# Fitting a minibinder to a bacterial PIN domain protein

The binder covered a largely hydrophobic patch on a bacterial PIN domain-containing protein, where several helices and their neighbouring loops present aromatic and aliphatic side chains alongside a few polar groups.

Target sequence: MSQLLLDTHSFLWWLENDAALGERARAEIACAENPVFVSAASFWEIGTKRSPGKLEAPGDLQDVLSEDNFLGLPLQVAHAALAGVLPLHHRGPFDRMLVAQSMIEDLPLVTADRQLHVYDIPILDACS

Starting minibinder, 73 residues: SLDELKKFPLEDPNGAALALIFLGAELIGAKITDKEEVEKAKEIFKKILEKNYDYLKEEFPDEVEFFEEFIKQ

Modelled complex:
């Protein structure tokens, strides 16, 4: 049994039933014995970029999580502090925040981004 | 909480960007509707922008635009 943290794209692919999310990754996410977390940072990123100029109400996102039995993962100062000292590696602050949460909360990260392997965290390839 | 944002190095562009993300996530995650907390969030956003507006507007235009509208409420 593995606890999983979805990156923003993996979460969107799941919600949209997008074929970019591989069959193995989809099976792991769908497994009832694997708790699945989605970061508050991902909700913020989705809200600002998917509906430019408007941010969706937070309650709608919690309803989405409940339908799939996913858990919200709030941000803590410790996550941001670690993200602030992580090597940049051409990665933006949203990515570094998720990597920091993966490290501190001991959650394997579900991502298709091979560049995140440089941070030496457990990764489940979202395309597998 | 919003009080934890005092620990961010807002003078640094990277610190300001992380503070902006943290503030947005707190507003969404905590479902902040209390008047005092809303006003606190507005003041913190102004502090985040104080020394790094051009950088944040260029790199995070959607997030900055959200907070600029948020302040007007």
């Amino acid at each position: 049994m593995s606890q999983l943290l979805l990156d923003t794209h993996s979460f969107l692919w799941w919600l949209e039933n997008d074929a970019a999310l591989g069959e193995r990754a989809r099976a792991e996410i769908a497994c009832a014995e694997n708790p699945v977390f989605v970061s508050a940072a991902s909700f913020w990123e989705i809200g600002t970029k998917r509906s430019p100029g408007k941010l969706e109400a937070p309650g709608d996102l919690q309803d989405v999580l409940s339908e799939d039995n996913f858990l919200g993962l709030p941000l803590q100062v410790a996550h941001a502090a670690l993200a602030g000292v992580l090597p940049l590696h051409h990665r933006g602050p949203f990515d570094r925040m998720l990597v920091a949460q993966s490290m501190i909360e001991d959650l394997p990260l579900v991502t298709a981004d091979r560049q995140l392997h440089v941070y030496d965290i457990p990764i489940l390839d979202a395309c597998s | 909480s919003l009080d934890e944002l005092k620990k961010f190095p807002l003078e640094d562009p990277n610190g300001a960007a992380l503070a902006l993300i943290f503030l947005g996530a707190e507003l969404i995650g905590a479902k902040i509707t209390d008047k005092e907390e809303v006003e606190k969030a507005k003041e913190i956003f102004k502090k985040i922008l104080e020394k790094n507006y051009d950088y944040l507007k260029e790199e995070f235009p959607d997030e900055v635009e959200f907070f600029e509208e948020f302040i007007k409420q």

All structures and effects here were computed, and none was checked by experiment.

At the start, binder helix 2 lay across target Ala40, Trp44, Leu75, Ala83, Pro93, Phe94 and Met97. Helix 1 and the following loop reached target Val77 and Ala80, while helix 4 gathered around target Trp44. Each step applied substitutions to the working design, meaning the best one up to that point.

## Step 1: L18F

Under L18F, predicted affinity for the target went up. Binder Leu18, in helix 2, had rested against target Ala83, and phenylalanine also reached Gly84, Pro93 and Met97. The ring probably covered this nonpolar surface more fully, and the variant became the working design.

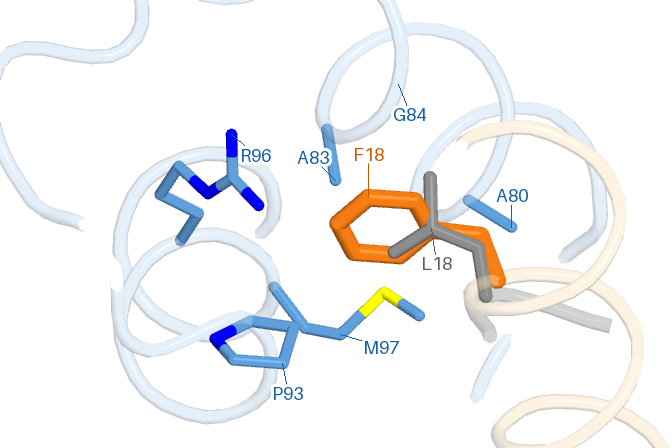
L18F near target Ala83, Gly84, Pro93 and Met97, with the old side chain gray, the new one orange and target residues blue. Here and below, any dashes link polar atoms that lie close in one sampled model; the discussion ignores those that don't recur across predictions.

## Step 2: F18L/E26Q/N52Q

Carrying F18L/E26Q/N52Q, the binder improved on the working design in predicted binding. Its restored Leu18 contacted target Ala83, Pro93 and Met97. Further along helix 2, Glu26 had only grazed target Leu75, whereas Gln26 hydrogen-bonded to that residue's backbone. An amide can donate a hydrogen bond where a carboxylate cannot, which may explain the gain, though no variant isolated it. Binder position 52, in helix 3, made no lasting contact either way. All three substitutions were kept.

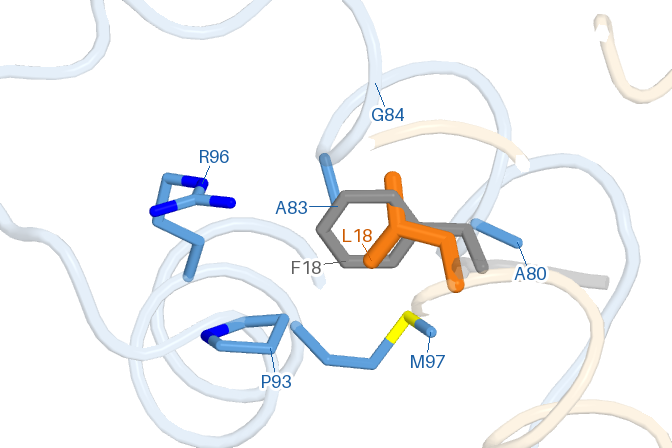
F18L beside target Ala83, Pro93 and Met97.

## Step 3: A17I/F22V/I28V

Next came A17I/F22V/I28V, all in helix 2, and the outcome was a large predicted improvement. Ile17 offered target Pro93 more hydrocarbon than alanine had. Val22 kept target Leu75 but gave up Gln76 and Val77, while Val28 kept target Trp44 and exchanged Phe43 for Pro58.

Binder Leu5 and Phe8 now reached target Val77, and Phe8 also met target Ala81. The smaller residue at 22 may have made room for them, but the credit belongs to the set, which was carried forward.

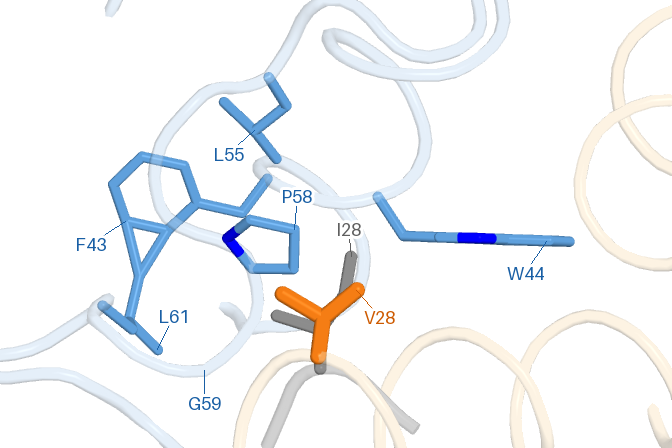
I28V among target Phe43, Trp44, Leu55 and Pro58.

## Step 4: N14H/I17W/A25L

Grafting N14H/I17W/A25L onto the working design greatly loosened its predicted grip, and the variant was dropped. In helix 2, Asn14 had hydrogen-bonded to target Arg96 and the Gly84 backbone, Ile17 had met target Pro93, and Ala25 had nestled against target Ala40 and Leu75. The variant could not be placed reliably, so its contacts are unknown. Crowding and lost hydrogen bonds are both plausible causes.

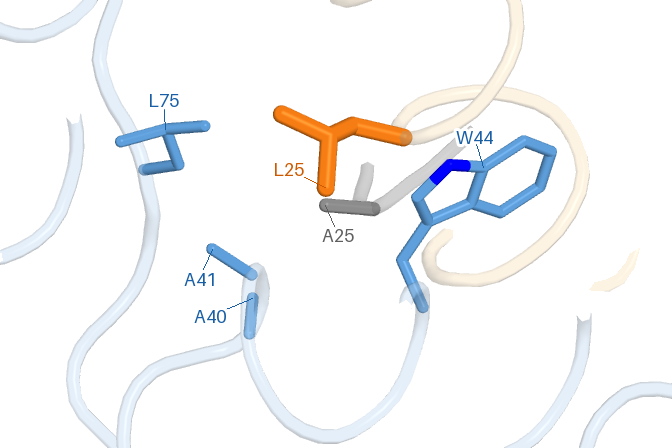
A25L with target Ala40, Ala41, Trp44 and Leu75.

## Step 5: L18W/I21W

Had the working design taken on L18W/I21W, the predicted result would have been a large loss of binding. Binder Leu18 and Ile21 had shared target Pro93 and Met97, with Ile21 also touching target Trp44 and Phe94. No trustworthy binding arrangement emerged for the variant. Two tryptophans a helical turn apart were probably too bulky for the middle of the interface.

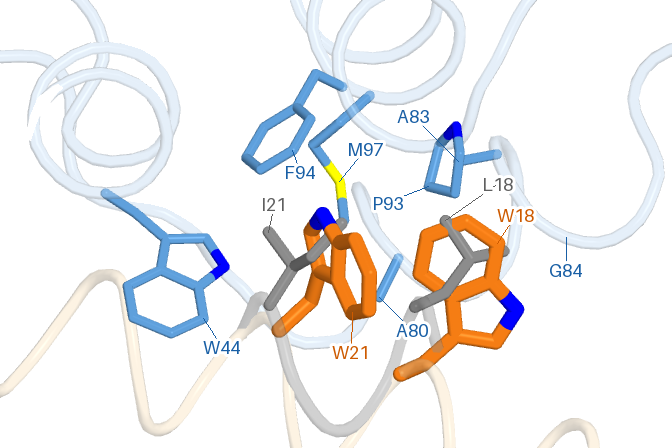
L18W/I21W with target Trp44, Ala83, Pro93, Phe94 and Met97.

## Step 6: I21A/E63D

Under I21A/E63D, computed affinity fell sharply, and neither substitution was kept. Of the isoleucine's target partners, Ala21 retained only Phe94. In binder helix 4, Glu63 had lain along target Trp44, Thr48 and Phe94, while the shorter Asp63 reached just Trp44, albeit with a hydrogen bond. Both substitutions shed contact surface, so this step alone could not apportion the loss.

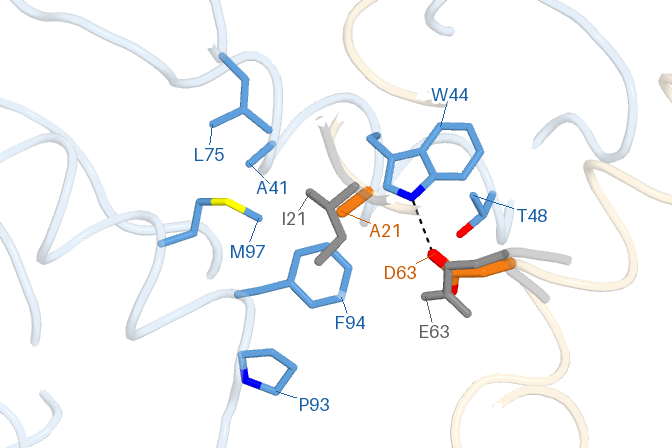
I21A/E63D near target Trp44, Thr48, Pro93, Phe94 and Met97.

## Step 7: I21A

Carrying I21A alone, the binder was severely impaired in predicted binding. Alanine merely brushed target Trp44, Leu75, Phe94 and Met97, and binder Phe8 lost target Ala81. So the truncation was costly even without E63D. The branched isoleucine apparently filled a hydrophobic hollow that a methyl group could not, and it stayed.

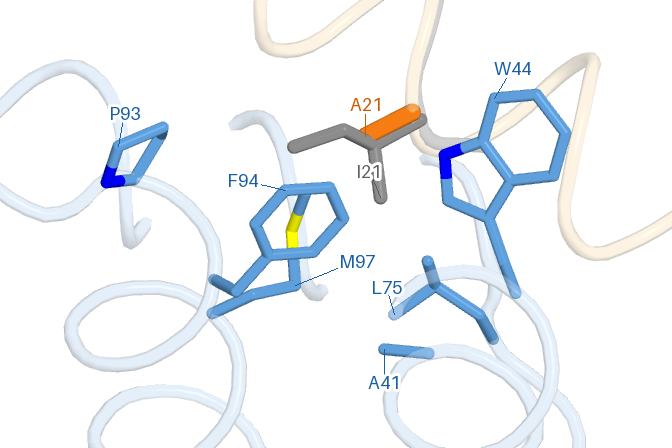
I21A surrounded by target Trp44, Leu75, Pro93, Phe94 and Met97.

## Step 8: I17A/V22F/Q26E

The binder received I17A/V22F/Q26E, and the outcome was a steep predicted decline, so these reversions to starting residues were discarded. Ala17 still touched target Pro93, but Glu26 lost the hydrogen bond to target Leu75. Phe22 regained target Gln76 and Val77, while binder Leu5 and Phe8 lost their hold on Val77. Thinner packing at 17, the missing hydrogen bond and crowding at 22 could each have contributed.

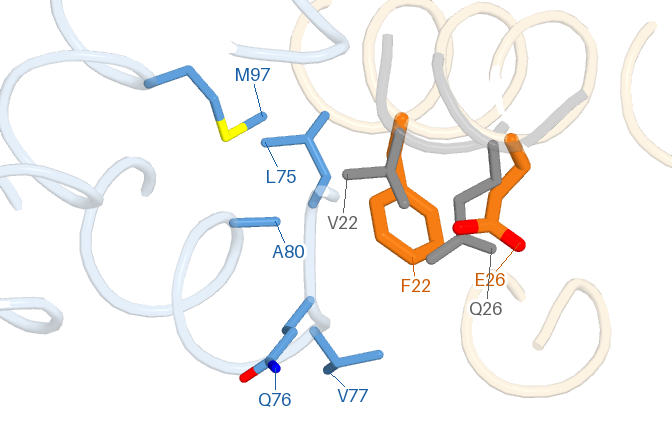
V22F/Q26E beside target Leu75, Gln76 and Val77.

## Step 9: L5M/I21W/V28L

Adding L5M/I21W/V28L to the working design weakened its modelled grip drastically, and the set was rejected. Binder Leu5, in helix 1, had contacted target Val77, Ile21 the central hollow, and Val28 target Trp44 and Pro58. The new complex was too uncertain to interpret. Trp21 was shared with step 5, which suggests overfilling, although it was never tried alone.

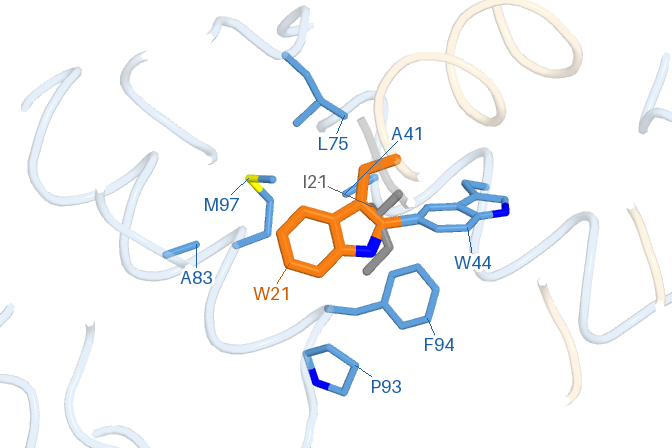
I21W with target Trp44, Pro93, Phe94 and Met97.

## Step 10: V22F/E63Q

Had the binder adopted V22F/E63Q, predicted binding would have been about the same, so the working design stood. Phe22 again spread from target Leu75 to Gln76 and Val77, with binder Leu5 and Phe8 losing Val77. Gln63 kept the glutamate's packing and added hydrogen bonds to target Trp44 and Thr48. Either those bonds offset a cost from Phe22, or Phe22 mattered little and the decline in step 8 owed more to binder positions 17 and 26.

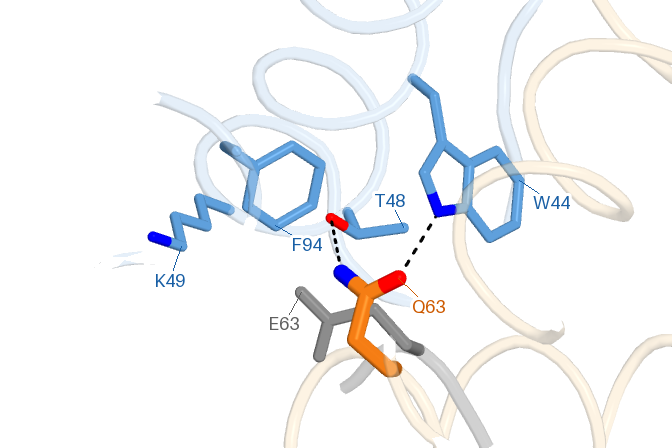
E63Q near target Trp44, Thr48, Lys49 and Phe94.

## Step 11: V28L/G29H

Under V28L/G29H, expected affinity went down, and the pair was left behind. At the end of helix 2, Leu28 held target Trp44 but lost Pro58. His29 reached target Ala40, whereas glycine had no regular partner. The added contact did not secure a gain, perhaps because larger residues seated this end of the helix less well.

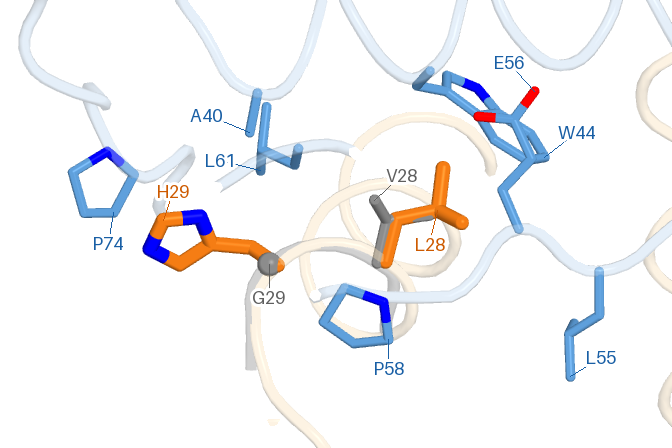
V28L/G29H among target Ala40, Trp44, Pro58 and Pro74.

## Step 12: A25G/F66G/F67R

With A25G/F66G/F67R, the binder was predicted to bind far less well than the working design, which was retained. Binder Ala25 had fitted against target Ala40 and Leu75. In helix 4, Phe66 and Phe67 had both contacted target Trp44, and Phe66 also target Thr48. No dependable placement was found for the variant. Stripping nonpolar contacts and putting flexible glycines into two helices could both have hurt.

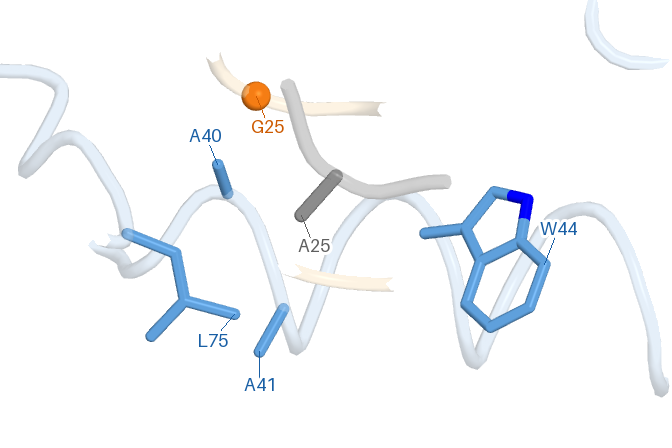
A25G, with the variant laid onto the earlier design's pose, near target Ala40, Ala41, Trp44 and Leu75.

## Step 13: A19G

A single substitution, A19G, was made, and predicted binding declined. Neither residue at this helix 2 position consistently touched the target, though binder Val28 lost target Pro58. The contacts explain little here. Glycine may have destabilised the helix, and Ala19 was retained.

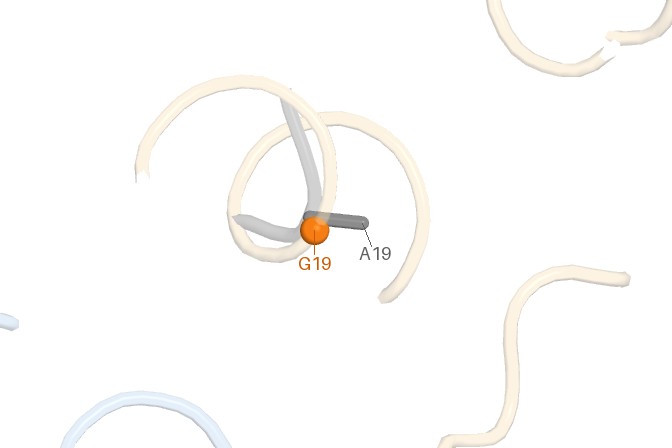
A19G, with no target residue close enough to be drawn.

## Step 14: L20A/K31E/D34S

Grafting L20A/K31E/D34S onto the working design improved its predicted grip, and all three were carried forward. Binder position 20, in helix 2, only skimmed target Trp44 before and after. In the following loop, Lys31 had formed a salt bridge with target Asp60, while Glu31 scarcely reached target Pro74. Binder position 34 had no stable contact either way. The contacts do not account for this gain.

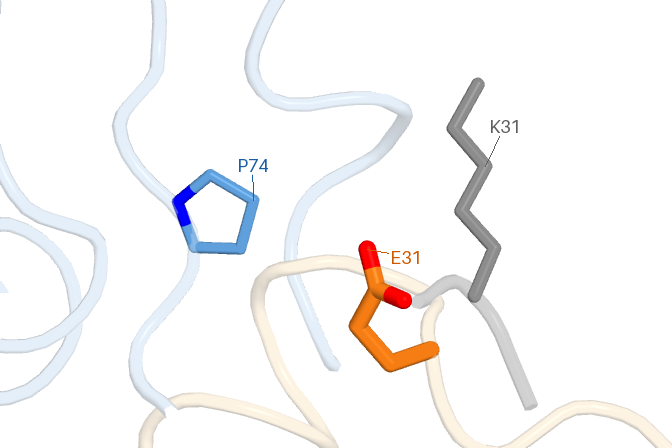
K31E near target Pro74, with the old binder laid onto the new pose.

## Step 15: F8Y/I21A/E63L

Taking on F8Y/I21A/E63L would have brought a large predicted loss of binding, so the working design remained. Its loop residue Phe8 had covered target Val77, Ala80 and Ala81, and its Glu63 by now had a hydrogen bond to target Thr48 and a salt bridge to Lys49, neither possible for leucine. The variant's position on the target was unresolved. Since I21A was very costly alone, this says little about the other two substitutions.

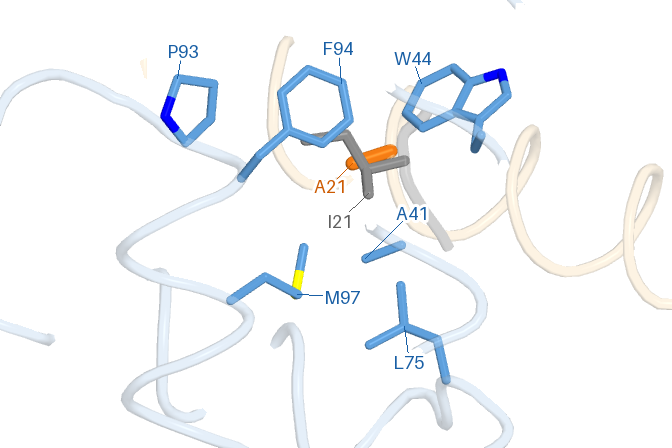
I21A with target Ala41, Trp44, Leu75, Pro93, Phe94 and Met97.

## Step 16: A30G/F67M

Under A30G/F67M, predicted affinity rose, and both were kept. Binder loop position 30 had no persistent contact before or after, and Met67 gave up the phenylalanine's contact with target Trp44. Meanwhile, binder Glu63 gained target Phe94, and binder Phe66 gained target Leu55. Helix 4 may have settled more favorably, though neither substitution was tested separately.

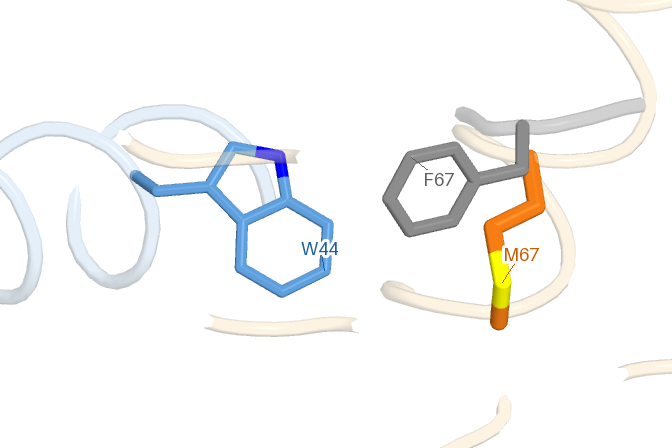
F67M beside target Trp44.

## The resulting design

The step 16 design was the best overall, with far better predicted binding than the start. It carried A17I/L20A/F22V/E26Q/I28V/A30G/K31E/D34S/N52Q/F67M, and its interface was modelled with confidence.

Final sequence: SLDELKKFPLEDPNGAILAAIVLGAQLVGGEITSKEEVEKAKEIFKKILEKQYDYLKEEFPDEVEFMEEFIKQ

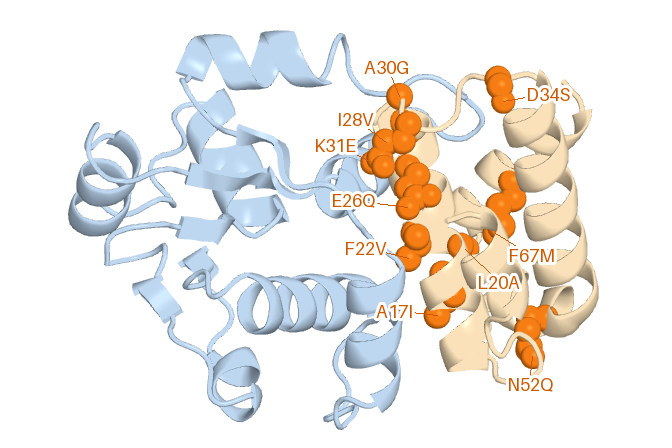
The whole final complex, with the target pale blue, the binder pale orange and side chains that differ from the start as orange spheres.

## What this target wants from a binder

The predictions favor a closely fitted hydrophobic face on helix 2. The clearest preference is a medium, branched side chain at binder position 21, with isoleucine against target Trp44, Pro93, Phe94 and Met97. Around it they favor Ile17, leucine or phenylalanine at 18, and compact Val22, Ala25 and Val28, though most of that evidence came from combined substitutions. Binder amides Asn14 and Gln26 supply hydrogen bonds to the target backbone at either end.

On the flanks, the favored design sets nonpolar Leu5 and Phe8 against target Val77, aromatic Phe66 against target Trp44 and Leu55, and a long polar residue at 63 beside target Thr48. Neither binder Phe67 nor the Lys31 salt bridge was indispensable.

The predictions argue against alanine at binder position 21 and glycine at 19. With less certainty about individual causes, they also disfavor tryptophan at 17, 18 or 21, extra bulk at 25, 28 or 29, and glycine at 25 or 66.